Shaping a minibinder against the DNA repair protein RadC

This site on RadC poses a mixed chemical problem. Hydrophobic side chains on its strands lie beside loops with exposed backbone groups and scattered acidic residues, so a binder has to cover a greasy surface while accommodating its polar surroundings. The target comes from metagenomes and may be a single domain of the protein. All structures and binding effects described here are computed, not measured.

Target: MEHEVFAVLFLDSQLQLIEYQEMFRGTLASAAVPPREVVKEALKLNAGAIIMAHNHPSGTAEPSSSDCNLTTQIKDALGLIDVRVLDHIVVAGDRTTSFVERGLL

Starting 78-residue minibinder: MRSPAARRIVEIIDSRLGGRDVISLREVEEVFREPEVRRITRRDLVEGYFEASEEGSKNAKGLYLFALAALRREERRR

This is the structural model for those sequences.
């Protein structure tokens, strides 16, 4: 995997898949992802929930402090408009980590 | 290395979408209860995700991630 990709699965209030979007692609860490852009897309799509995912080109699936901070910011922002964050999945090589399973959501 | 099992789960999901236009997270969780897909692992789905990325298929990437999320949710319910 040559680039970090931050992606969002937008779901309606019945958890039906509305759309998959790759919102940011580049060499920057998750700290460069603006939560306001996720909020804008959630409102545009009338989402009721999201699942976030991103990859670590470094090969570690451990969530970073930047990942955790971003997740909290997005969860708080979406909470104000009644959009749930169901999970954040980190993908690294053949491994994945779930924020929910780690008690981080 | 490409995983035939991961392709199988996306084909099952696609077949169900073709009939209804939408699929819910719960419906995908139910797919993982079926005997023919019980062997599919998180690793199989991640391999499928990267295969789809190499092929430039954005729809397939989304389906593999959606299936991965559903599988993890089903595993927690057990």
């Amino acid at each position: 995997m040559e680039h970090e990709v931050f992606a969002v699965l937008f779901l309606d209030s019945q958890l039906q898949l509305i759309e998959y979007q790759e919102m940011f692609r580049g060499t920057l860490a998750s700290a460069a992802v603006p939560p306001r852009e996720v909020v804008k897309e959630a409102l545009k799509l009338n989402a009721g929930a999201i699942i976030m995912a991103h990859n670590h080109p470094s090969g570690t699936a451990e969530p970073s402090s930047s990942d955790c901070n971003l997740t909290t910011q997005i969860k708080d922002a979406l909470g104000l408009i009644d959009v749930r964050v169901l999970d954040h999945i980190v993908v690294a090589g053949d491994r994945t980590t779930s924020f929910v399973e780690r008690g981080l959501l | 290395m490409r995983s035939p099992a991961a392709r199988r789960i996306v084909e099952i999901i696609d077949s169900r979408l073709g009939g209804r236009d939408v699929i819910s997270l719960r419906e995908v969780e139910e797919v993982f209860r079926e005997p023919e897909v019980r062997r599919i692992t998180r690793r199989d789905l991640v391999e499928g995700y990267f295969e789809a990325s190499e092929e430039g298929s954005k729809n397939a990437k989304g389906l593999y991630l959606f299936a991965l999320a559903a599988l993890r949710r089903e595993e927690r319910r057990r």

In the starting model, binder residues 22 to 25 run along the target loop around L15 and L17. Helix 3 passes target V91 and D94, while helix 4 stretches across the strands to target E101. Each mutant is made from the best design so far, initially this one, and compared with it.

Mutant 1. As long as F50L, K61L and F66I are included, the binder is predicted to underperform the starting design by a wide margin. Binder F50 rests on target V91, which leucine only grazes. Leucine at 61 keeps target Y20 but gives up the lysine's salt bridge to E22. Binder F66 spans target L9, L11 and L17, whereas isoleucine reaches only L9. The losses cannot be apportioned, and all three substitutions are dropped.

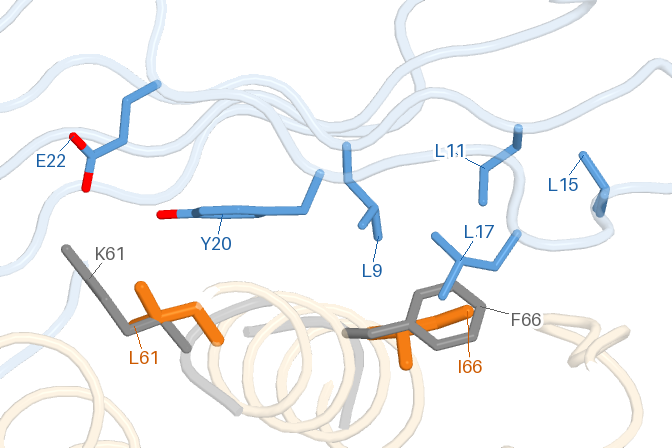
F66I and K61L near target L9, L11, L17, Y20 and E22, with old side chains gray, new ones orange and target residues blue. Throughout, dashed lines are the polar contacts of just the one model drawn; the text goes by what most predictions agree on, which may be fewer bonds.

Mutant 2. Due to G62S, the modelled interaction is undermined. Binder G62 in helix 4 skims target L9 and Y20. Serine presses against Y20, but contacts elsewhere disappear, including binder R72's hydrogen bond to target T96. Even a small side chain may prop the helix away from the surface, so glycine stays.

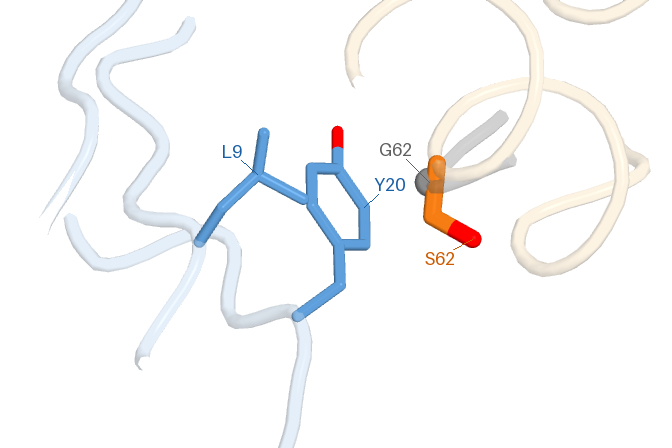
G62S with target L9 and Y20.

Mutant 3. R76Y against the best design so far: the predicted advantage goes to the existing design. Near the end of helix 4, binder R76 lies against target V100 and forms a salt bridge with E101. Tyrosine keeps only the V100 contact, suggesting that a neutral ring does half of arginine's job. R76 remains.

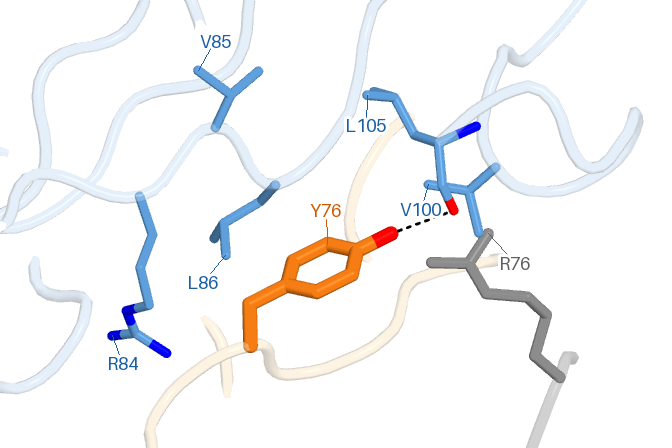
R76Y near target L86 and V100, with the old binder laid onto the new pose.

Mutant 4. Should S24T, I40L and F50R be adopted, the target is expected to be held far more weakly. Originally, binder S24 touches target Q16, I40 has no stable partner and F50 covers target V91. The mutant cannot be placed reliably. A charge beside V91 could be costly, but no substitution is isolated, and none is kept.

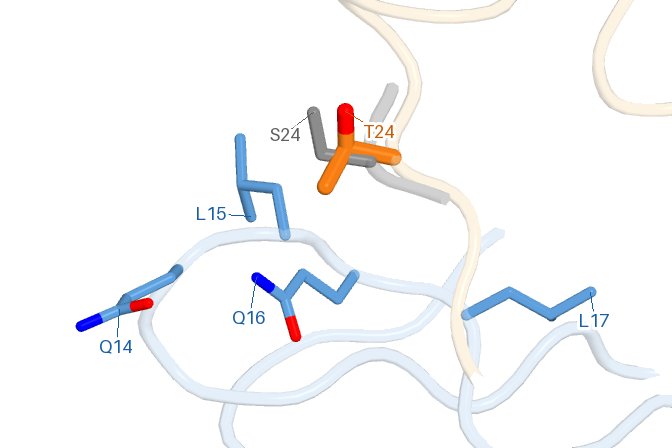
S24T beside target Q14, L15, Q16 and L17.

Mutant 5. With R42F included, the binder is predicted to fall far behind the best design so far. Binder R42 in helix 3 forms a salt bridge with target E101, which phenylalanine cannot do. The mutant has no dependable bound arrangement, so blaming the lost charge is only an inference. Arginine stays.

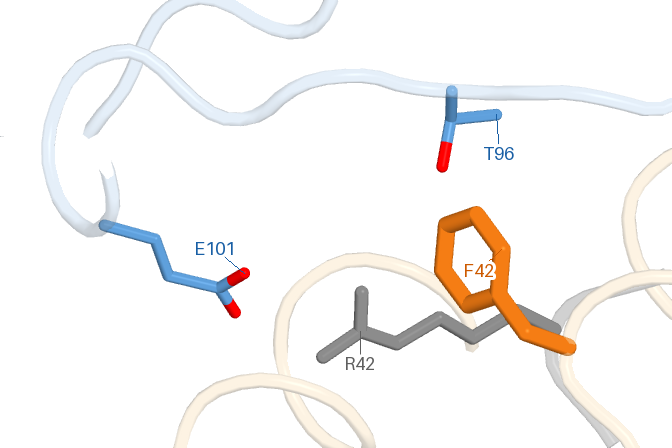
R42F near target T96 and E101, with the mutant laid onto the earlier design's pose.

Mutant 6. Due to I23M, the computed interaction is weakened. Binder I23 makes a backbone-to-backbone hydrogen bond with target L17, whereas methionine only brushes L15, Q16 and L17. The branched isoleucine may help hold the loop in the extended shape that this bond needs, and it is retained.

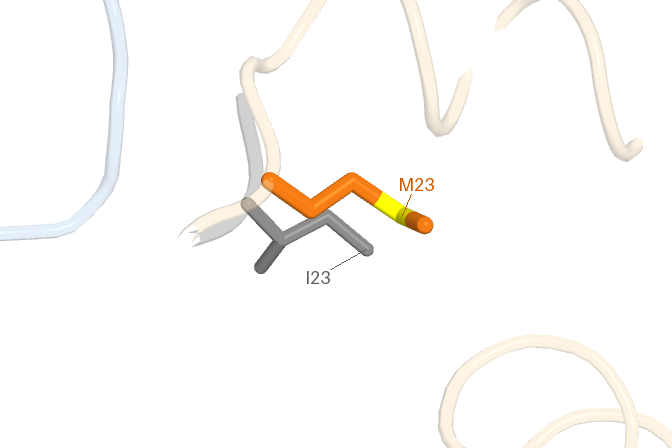
I23M, with no target residue close enough to be drawn.

Mutant 7. R43V against the best design so far: predicted binding is a tie. Binder R43 in helix 3 leans on target D94 and forms a salt bridge with it, while valine hardly reaches it. The pair apparently adds little, perhaps because water competes for both charges. With nothing gained, R43 stays.

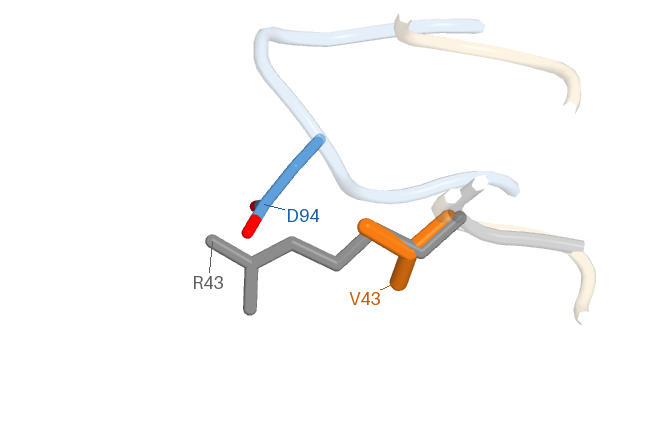
R43V with target D94.

Mutant 8. Should G62D be adopted, the modelled grip on the target becomes far weaker. Where binder G62 just fits against target L9 and Y20, aspartate adds both bulk and charge, and no trustworthy complex emerges. Together with the serine result, this suggests there is little room for a polar side chain. G62 is kept.

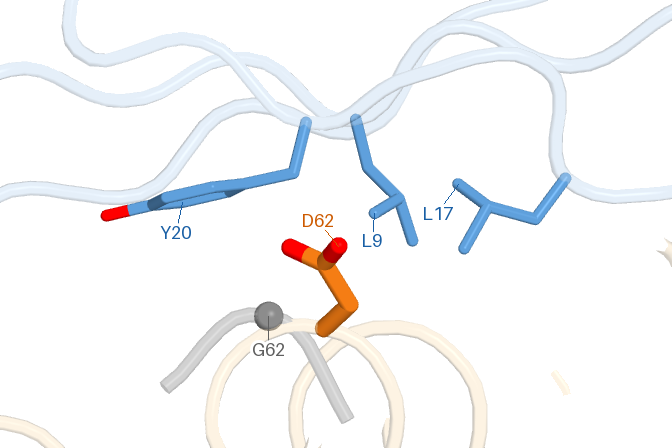
G62D near target L9, L17 and Y20.

Mutant 9. As long as F50A is included, the binder is predicted to outbind the best design so far. Alanine gives up the ring's contact with target V91, and binder R76 loses its salt bridge to E101, so these changes do not explain the gain. Binder Y49 now lies on V91, hinting that a smaller residue lets helix 3 settle differently. F50A is carried forward.

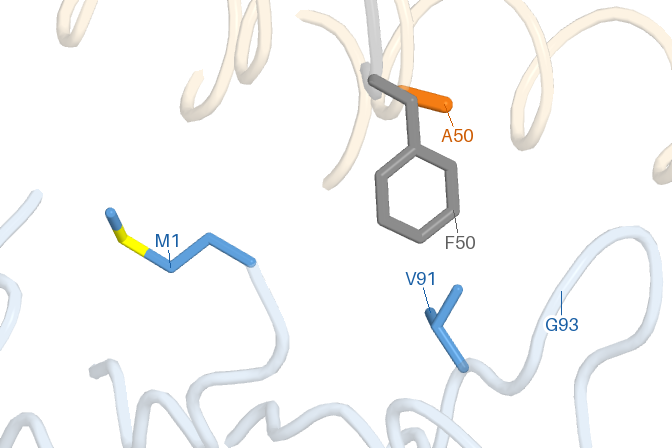
F50A near target M1, V91 and G93.

Mutant 10. Due to R43N, Y49F and L68S together, the predicted interaction is severely undermined. The substitutions remove the binder's charge facing target D94, the hydroxyl of the ring on V91 and the hydrophobic side chain on T96. No reliable placement remains to show which matters, and the set is discarded.

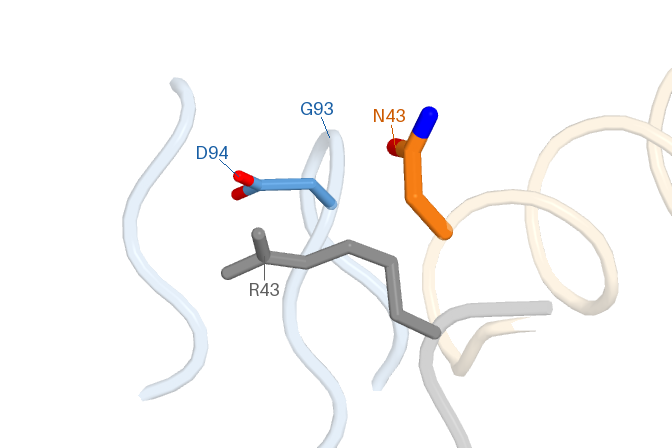
R43N near target G93 and D94.

Mutant 11. I9L, V22H and A60L against the best design so far: the predicted advantage goes to the mutant. Binder positions 9 and 60 make no lasting target contact before or after. In the loop, V22 touches only target Q16, while histidine also reaches I18 and hydrogen-bonds to the L17 backbone. Binder F66 additionally meets target I51. Histidine is a plausible contributor but is not tested alone, and all three substitutions are carried forward.

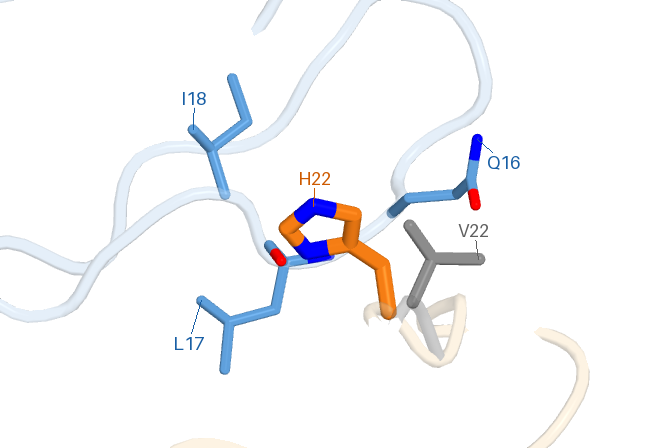
V22H with target Q16, L17 and I18.

Mutant 12. Should V28L be adopted, the target is expected to be held about equally tightly. Neither valine nor leucine at this helix 2 position engages the target consistently, so the extra carbon appears to have nothing to offer the interface. V28 stays.

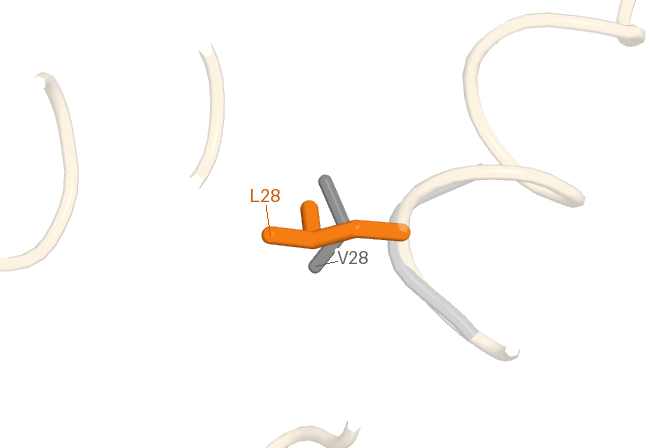
V28L, with no target residue near enough to be drawn.

Mutant 13. With V46S, Y49F and L65A included, the binder is predicted to underperform the best design so far badly. Beforehand, binder V46 touches target D94 and T96, Y49 covers V91, and L65 sits on Y20 and A53. Every substitution trims a contacting side chain, and the bound arrangement becomes uncertain. Their effects are entangled, and none is kept.

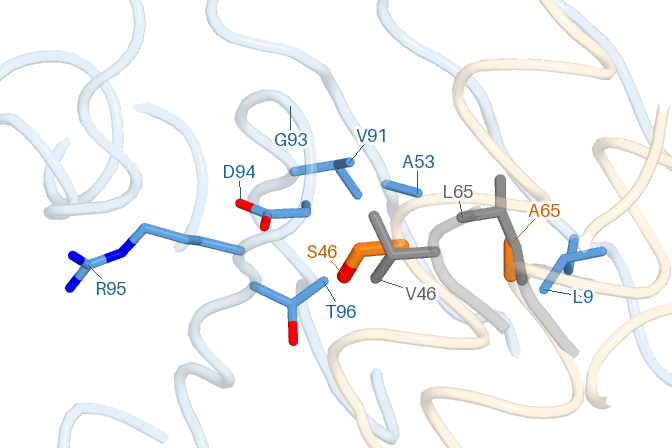
V46S and L65A near target L9, A53, V91, D94 and T96.

Mutant 14. Due to Y49F alone, the modelled interaction is greatly weakened. Binder Y49 rests on target V91, but phenylalanine merely grazes Y20, and binder F66 loses target I51. The hydroxyl may help position the ring, although it shows no hydrogen bond to the target in the best design so far. This substitution could suffice to explain mutants 10 and 13. Tyrosine remains.

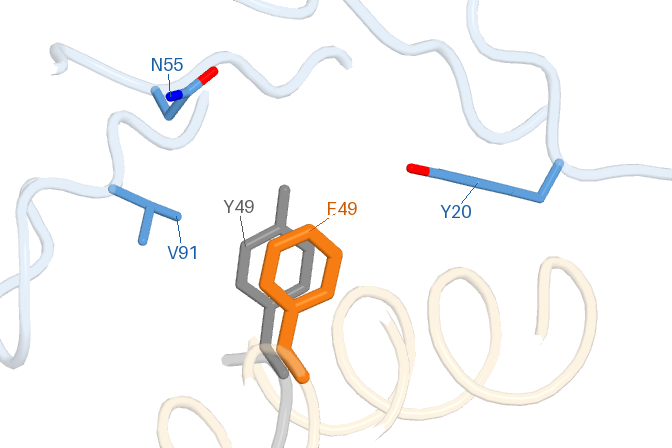
Y49F near target Y20, N55 and V91.

Mutant 15. S24H against the best design so far: the existing design has the predicted advantage. Binder S24 touches target Q16. Histidine extends this to Q14 and L15 and hydrogen-bonds to the Q14 backbone, but binder H22 loses both its bond to target L17 and its contact with I18. The new contacts seem to cost more than they bring, so S24 stays.

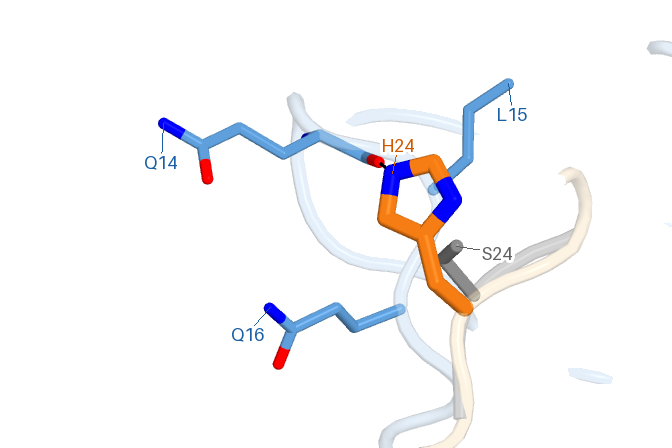
S24H with target Q14, L15 and Q16.

Mutant 16. Should L25R be adopted, the target is predicted to be held much more weakly. Binder L25, in helix 2, hydrogen-bonds backbone to backbone with target L15 and nestles against L15 and I51. Arginine only skims Q14 and Q16. The binder shifts, and its H22 and I23 lose their bonds to target L17, while its R42 gains a salt bridge to target D87. The hydrophobic spot probably rejects a charge, and leucine is kept.

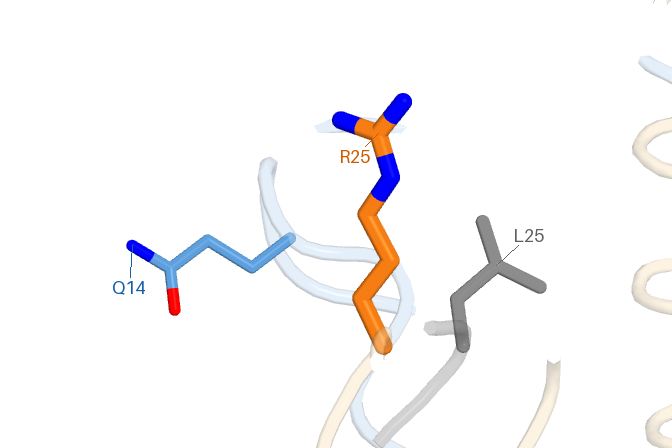
L25R near target Q14, with the old binder laid onto the new pose.

Mutant 17. As long as L68I is included, the binder is expected to outbind the best design so far. Both isomers touch target T96 from helix 4. With isoleucine, binder R76 regains its salt bridge to target E101, while binder V46 loses T96. The different branching may seat the helix end more snugly. L68I is carried forward.

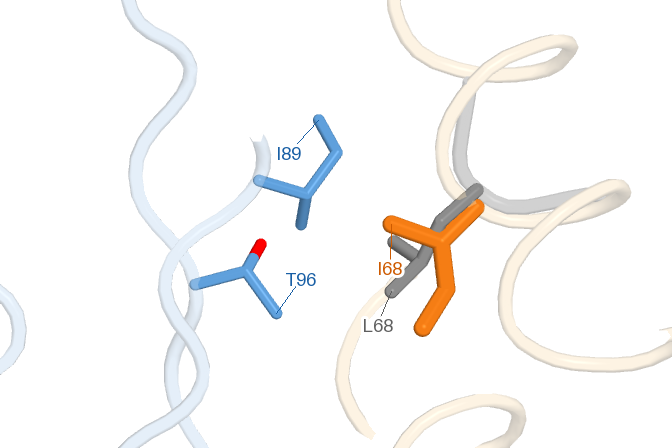
L68I near target I89 and T96.

Mutant 18. With S53A, the computed interaction is essentially undisturbed. This helix 3 position has no persistent target contact as serine or alanine, so the hydroxyl seems unimportant to the interface. S53 is left in place.

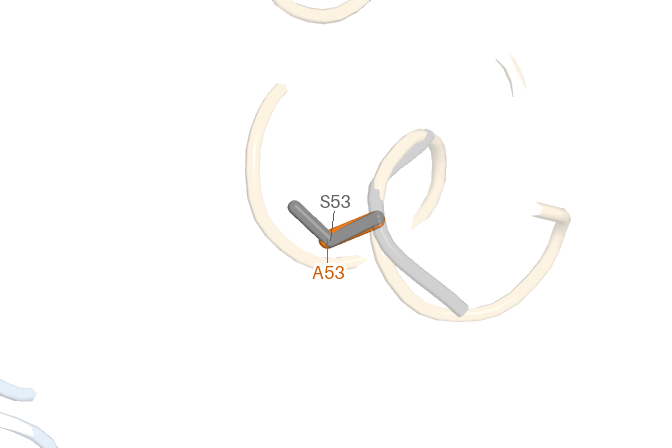
S53A, with no target residue close enough to be shown.

Mutant 19. L65M against the best design so far: predicted binding favors the existing design. Binder L65 sits on target Y20 and A53. Methionine leaves Y20, keeps A53 and reaches L9, I89 and V91, while binder Y49 trades its V91 contact for a hydrogen bond to target Y20. The longer, more flexible chain may crowd the tyrosine out of its place. L65 stays.

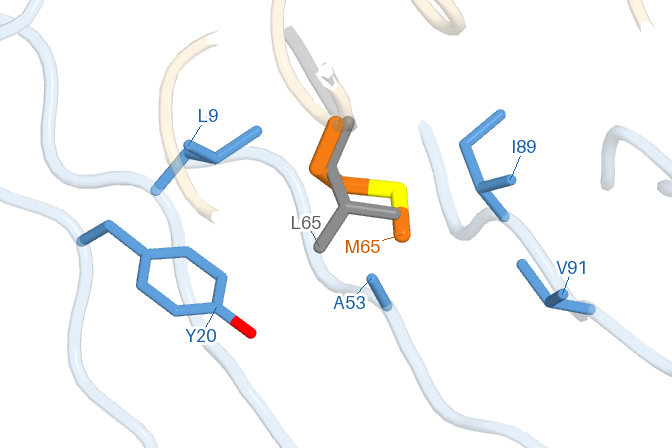
L65M among target L9, Y20, A53, I89 and V91.

The overall best design is mutant 17, which carries I9L, V22H, F50A, A60L and L68I. It is predicted to bind far better than the starting design, with a confidently modelled interface.

Final binder: MRSPAARRLVEIIDSRLGGRDHISLREVEEVFREPEVRRITRRDLVEGYAEASEEGSKNLKGLYLFAIAALRREERRR

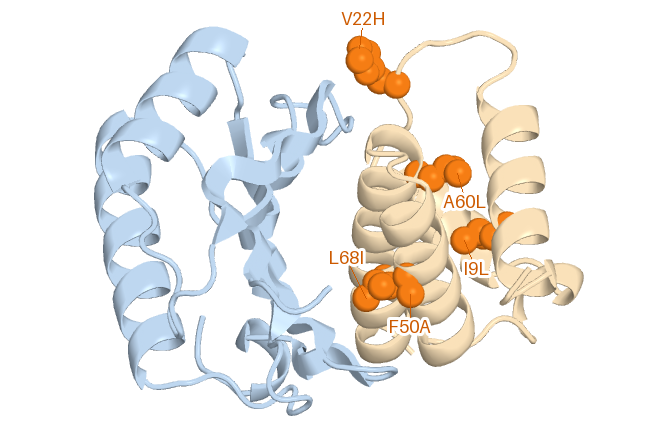
The final complex, with the target pale blue, the binder pale orange and side chains that differ from the start as orange spheres.

Against this target, the predictions favor a binder loop that pairs with the backbone of target L15 and L17, using isoleucine at 23, a small serine at 24 and hydrophobic leucine at 25. Histidine at 22 adds a hydrogen bond, though its benefit is not isolated. Over the strands, they favor tyrosine at 49 on target V91 with alanine beside it at 50, glycine at 62, leucine at 65 and isoleucine at 68. Binder F66 covers the hydrophobic patch of target L9, L11, L17 and I51, although it is never varied alone.

At the acidic rim, binder K61 pairs with target E22, and R72 and R76 with E101. Arginine is also preferred to phenylalanine at 42, despite making no contact in the final model, whereas the salt bridge from 43 looks dispensable. The models argue against charge at 25, polar side chains at 62, removing the hydroxyl at 49, and larger or longer residues at 24 and 65 that gain contacts while displacing their neighbors.